Designing a minibinder against the methyltransferase CheR

The starting design is a 64-residue minibinder that lays two helices against a sequence from the chemotaxis protein methyltransferase CheR of Sandaracinus amylolyticus.

Target sequence: MTIVVIEDHADSLEMICEVLELRGLVAHGFSSGAAAWAAIAQSAPDVVMTDLRMGTMSGIELAKLVRNEPSLDGVALVALSGDVPELQRHQSDGLFDMLLAKPVDLVELPQRLEALRGRRAARVVDR

Starting binder: HIPTHLEIAIDLMKAIYVVQMELAELKASGKDPEGYKATYGIFITLKNLLLPYIKKTKEDRARQ

The binder's first helix lies mainly along the target loop from P103 to V107. Its second follows a target helix from D11 to L22, where acidic and nonpolar side chains mingle, and also reaches the neighbouring H9. All structures and outcomes here are computed, and none is measured. Each candidate is compared with the parent sequence, the best design up to that point. Changes always refer to binder residues.

1. What does F43I, in the second helix, do to recognition of the target? Predicted recognition suffers greatly. The phenylalanine rests against the target's D11 and M15, whereas isoleucine makes no lasting contact. The binder shifts, gaining contacts through its L6 and I10 but losing some between its first helix and the target loop. The ring may help hold the whole pose.

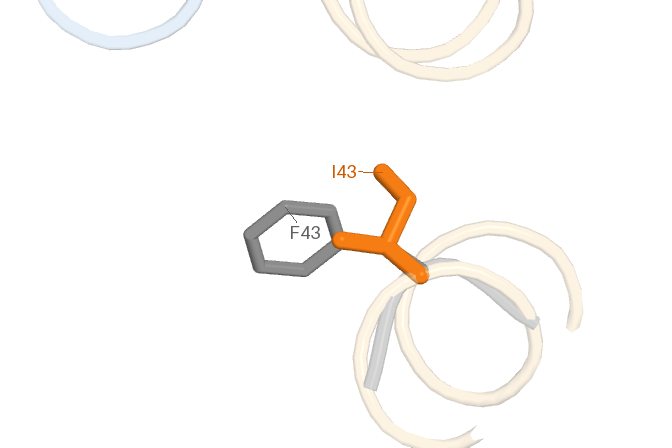
F43I with the old binder laid onto the new pose, the old side chain gray and the new one orange; target residues, blue in close-ups, are too distant to be drawn here. Here and below, any dashes link polar atoms that lie close in one sampled model; some don't hold up in repeat predictions, and the text doesn't count them.

2. Does Y40F, in the same helix, make a weaker binder? Yes, far weaker in the prediction. The tyrosine touches the target's H9 and hydrogen-bonds to H9 and D11. Phenylalanine lacks the hydroxyl and keeps none of this, and the binder's F43 loses D11 too. The hydroxyl appears to anchor this polar end of the site.

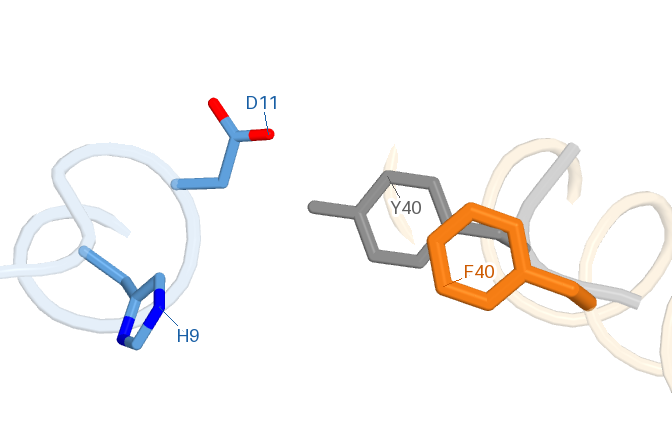
Y40F with target residues H9 and D11.

3. Would you regret ordering F43L? Probably, since modelled binding gets much worse. Leucine holds neither of the ring's target partners, D11 and M15, and the binder's Y40 loses both hydrogen bonds. With isoleucine faring similarly, being hydrophobic seems insufficient here without the ring's reach and flat face.

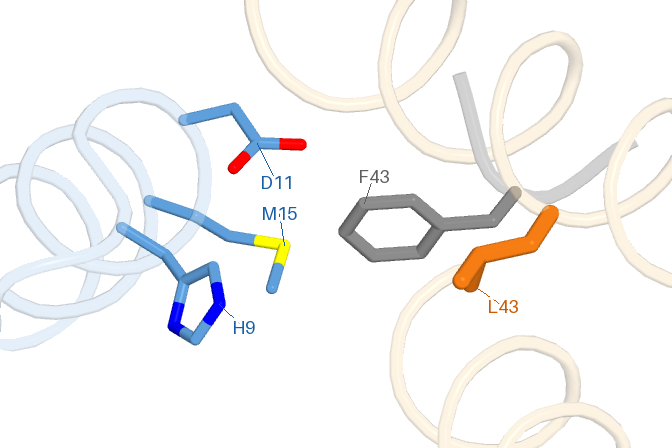
F43L with target residues H9, D11 and M15.

4. How does Q20V, in the first helix, affect recognition? It is predicted to suffer badly. Valine touches the target's P103 as glutamine does, but the binder's Y40 loses its hydrogen bond to H9. The shorter, branched side chain may alter how the helices sit, though the contacts hardly explain so large a drop.

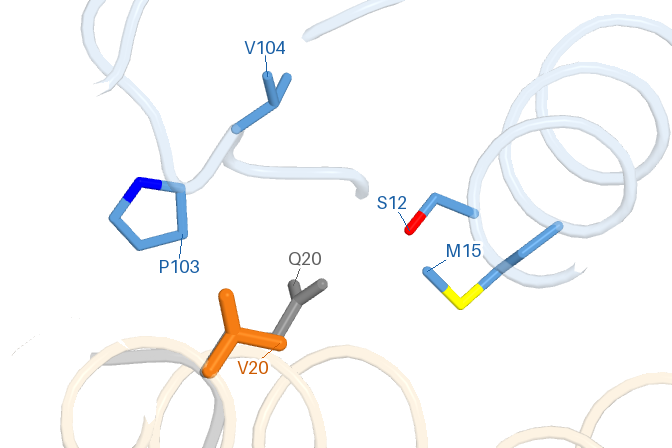
Q20V with target residues S12, M15, P103 and V104.

5. Does Y17R, also in the first helix, weaken binding? No, binding is predicted to be stronger. Tyrosine lies against the target's P103, V104 and D105. Arginine gives up V104 but keeps the other two, adding a salt bridge to D105 and a hydrogen bond to the P103 backbone. A long, positive side chain seems to suit this acidic spot, and the candidate becomes the parent sequence.

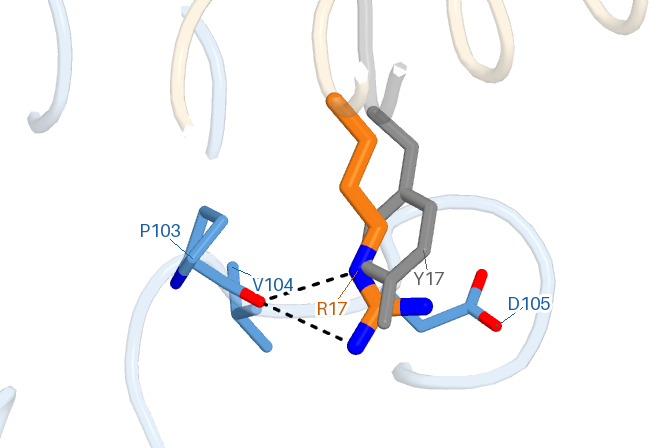
Y17R with target residues P103, V104 and D105.

6. Is R61M, at the end of the second helix, an order you would regret? Not really, as predicted binding is about the same. Arginine hydrogen-bonds to the backbone of the target's L22, which methionine only grazes. That bond looks dispensable, but with no gain the parent stays.

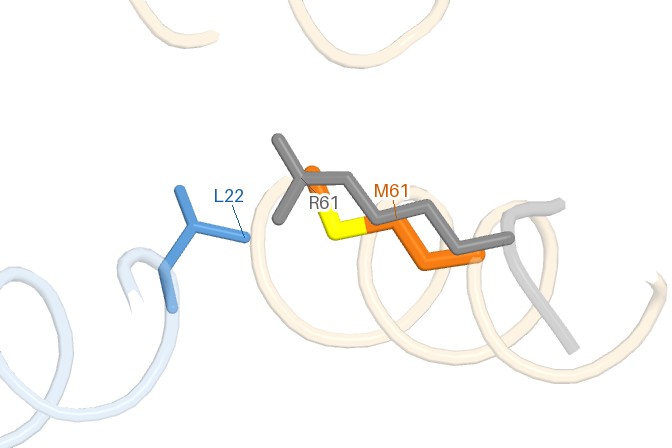
R61M with target residue L22.

7. What is the effect of L51S, midway along that helix? Computed recognition looks essentially the same. Leucine leans on the target's E14 and E18, while serine hydrogen-bonds to E18. The binder's K47 gains a contact with E14, and its K58 loses the salt bridge to E18 and its contact with E21. These gains and losses may cancel.

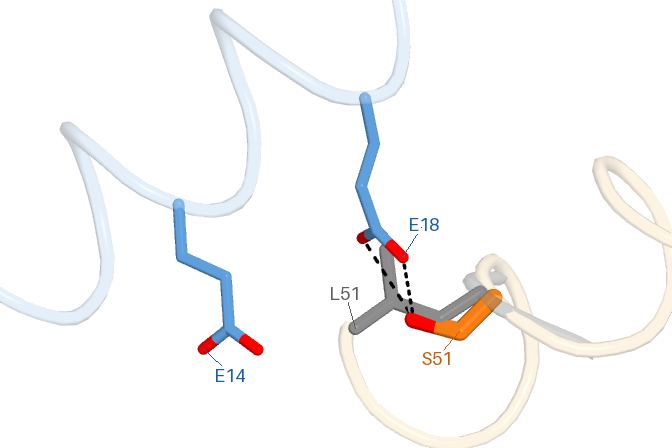
L51S with target residues E14 and E18.

8. Does P52Y, one position along, make the binder weaker? No, the prediction makes it stronger. Neither residue has a persistent target contact. Elsewhere, the binder's K14 picks up V107 and its K58 lets go of E21, which hardly explains the gain. Proline disrupts helical hydrogen bonding, so replacing it may steady the second helix. The parent now carries Y17R/P52Y.

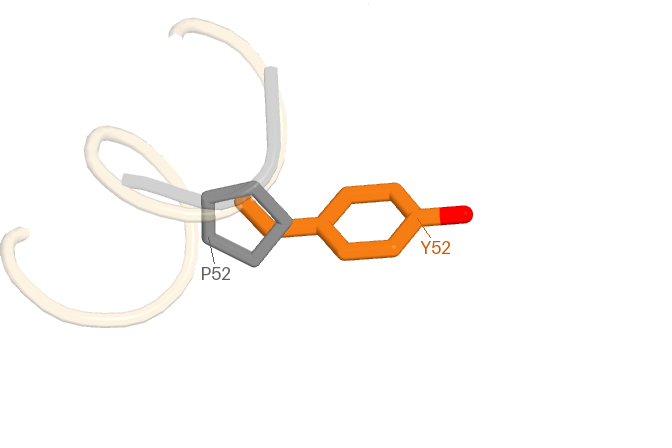
P52Y, with no target residue near enough to be drawn.

9. Would ordering K14V, in the first helix, be a mistake? Not really, because modelled binding hardly moves. Lysine lies against the target's V107, and the shorter valine merely brushes it. This contact apparently contributes little, which also argues against it explaining the gain from P52Y.

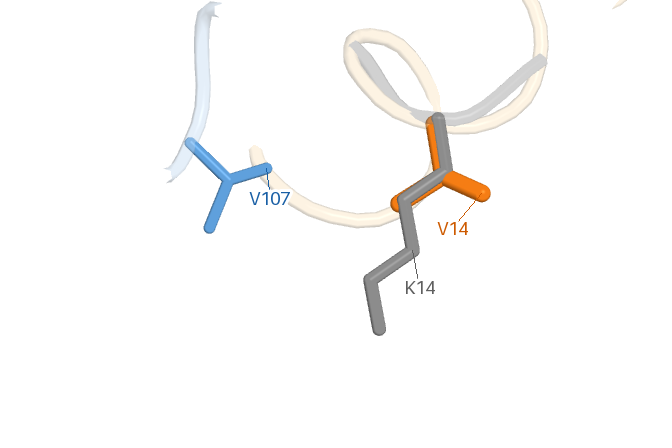
K14V with target residue V107.

10. What happens to recognition with R17K? It is predicted to stay about level. Lysine keeps the contacts with the target's P103 and D105, including the salt bridge, but drops the backbone hydrogen bond. The binder's K14 also loses V107. The positive charge, more than that hydrogen bond, probably underlies the advantage over tyrosine. The parent keeps arginine.

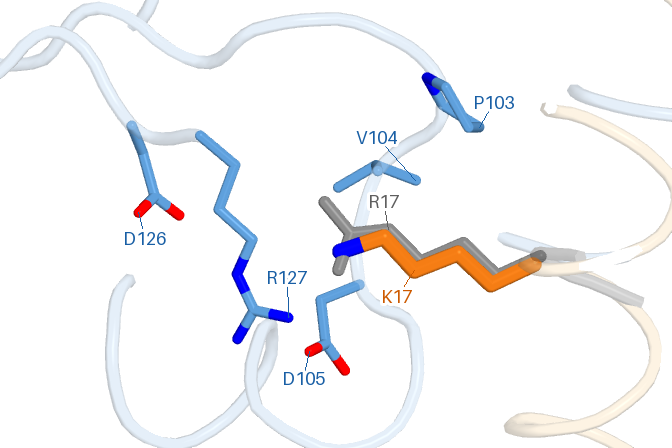
R17K with target residues P103, V104, D105, D126 and R127.

11. Does L50F, in the second helix, weaken binding? Yes, predicted binding is weaker. Leucine sits against the target's M15, and phenylalanine reaches V19 as well. However, the binder's I54 loses E18 and V19, and its Y40 no longer rests against H9. The larger ring seems to gain its contact by crowding the interface.

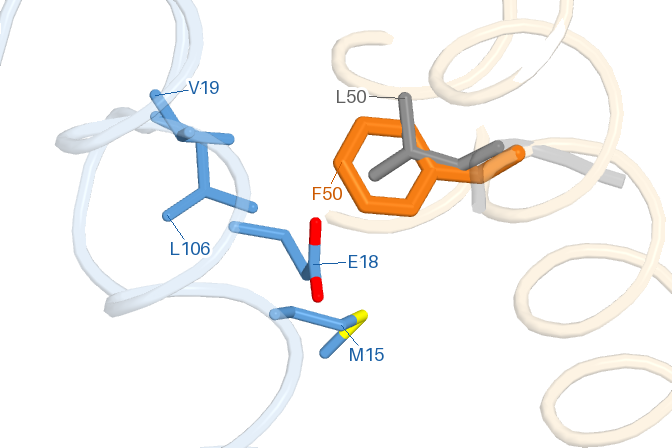
L50F with target residues M15, E18, V19 and L106.

12. Might you regret I44T, earlier in that helix? Not really, since computed binding is much the same. Isoleucine touches the target's D11, and the smaller threonine has no regular partner. A nonpolar contact with this acidic residue appears to add little from this position.

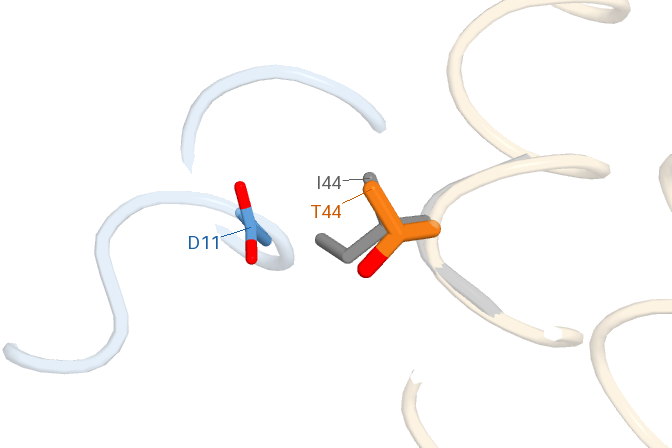
I44T with target residue D11.

13. How does recognition respond to L50W? It suffers in the prediction. Tryptophan extends beyond leucine's partner, the target's M15, to E18 and V19. Meanwhile the binder's L51 and I54 lose E18, and its R17 loses the salt bridge to D105. As with phenylalanine, extra bulk appears to disturb the fit elsewhere.

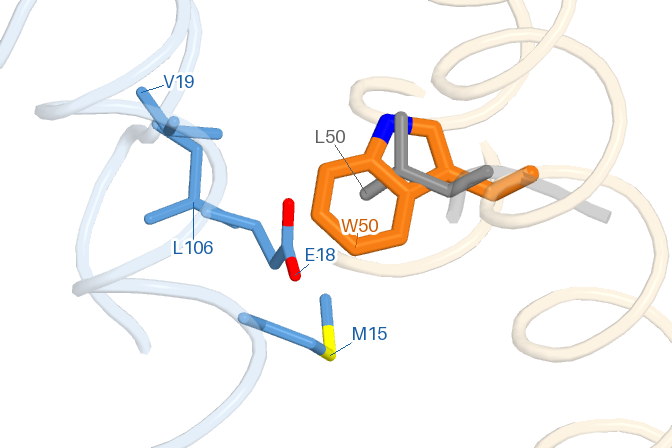
L50W with target residues M15, E18, V19 and L106.

14. Does R61L make a weaker binder? No, predicted binding is essentially unchanged. The hydrogen bond to the backbone of the target's L22 disappears, and leucine finds no lasting replacement. Together with the methionine result, this suggests that the binder's tail contributes little through this position.

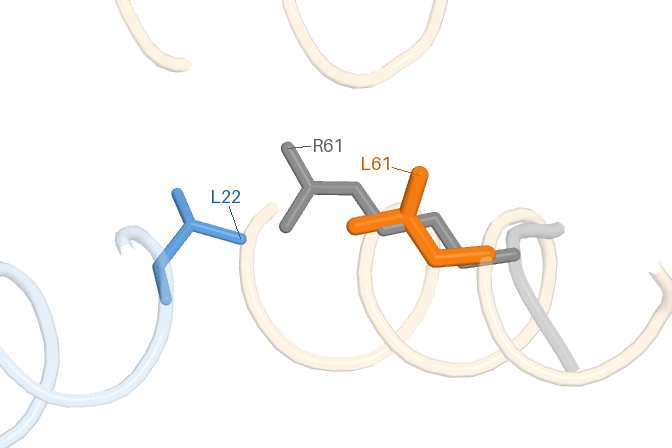
R61L with target residue L22.

15. Is K58H, late in the second helix, a change you would regret ordering? Not really, with modelled binding about level. Lysine forms a salt bridge with the target's E18 and touches L22, while histidine only skims E21 and L22. The binder's L6 gains a contact with L22, which may compensate, or the peripheral salt bridge may simply be worth little.

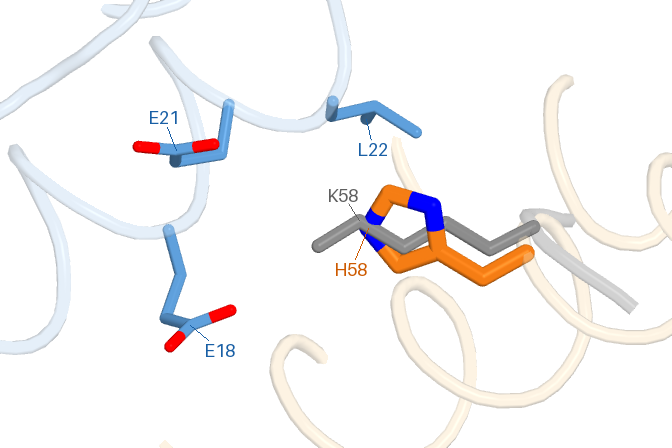
K58H with target residues E18, E21 and L22.

16. What does L50E do to recognition? Predicted recognition suffers severely. Leucine rests on the target's M15, but with glutamate the complex cannot be modelled reliably, so there are no new contacts to interpret. A negative charge is plausibly unwelcome beside nonpolar M15 and acidic E18.

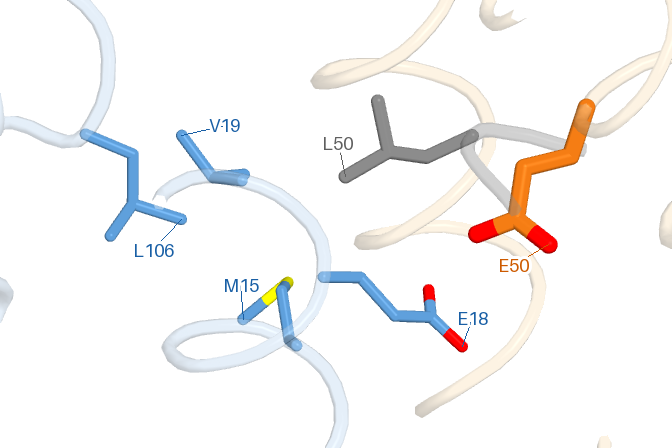
L50E with target residues M15, E18, V19 and L106.

17. Does I44R weaken binding? No, it is predicted to stay about the same. Arginine keeps isoleucine's contact with the target's D11 and adds a salt bridge. That residue already pairs with the binder's K47 and Y40, so another partner may offer little.

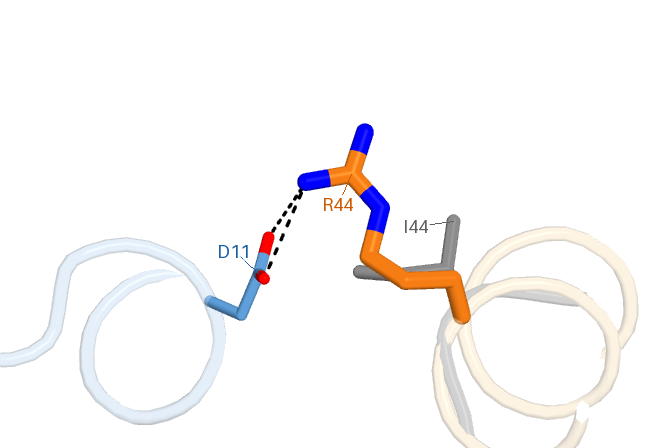
I44R with target residue D11.

18. Would you regret ordering M21A, in the first helix? Not really, as computed binding barely changes. Methionine lies against the target's P103, which alanine scarcely reaches. The binder's R17 and Q20 also contact that proline, perhaps making the methionine redundant.

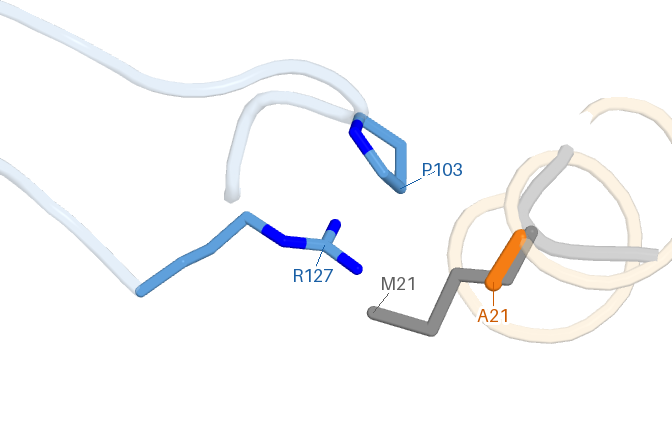
M21A with target residues P103 and R127.

The best design carries Y17R/P52Y. It is predicted to bind far better than the start, and its interface is modelled with confidence.

Final binder: HIPTHLEIAIDLMKAIRVVQMELAELKASGKDPEGYKATYGIFITLKNLLLYYIKKTKEDRARQ

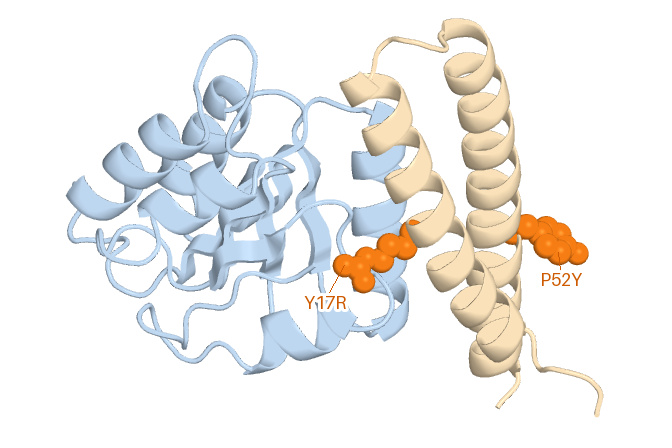
The final complex, with the target pale blue, the binder pale orange and the side chains that differ from the start as orange spheres.

The predictions favor a binder that holds both the target helix and the nearby loop. At the helix, they favor tyrosine at binder position 40 to hydrogen-bond with the target's H9 and D11, phenylalanine at 43 to cover D11 and M15, and a moderately sized nonpolar leucine at 50 beside M15. At the loop, they favor arginine or lysine at 17 to pair with the target's D105, and glutamine over valine at 20. Tyrosine is preferred to proline at 52, perhaps for the sake of the binder's own helix.

Binder positions 14, 21, 44, 51, 58 and 61 tolerate the changes tried, while M13, I16, K47, I54 and T57 make contacts whose importance is untested. The predictions argue against removing the hydroxyl at 40, trading the ring at 43 for a branched aliphatic side chain, or placing a bulky aromatic or a negative charge at 50.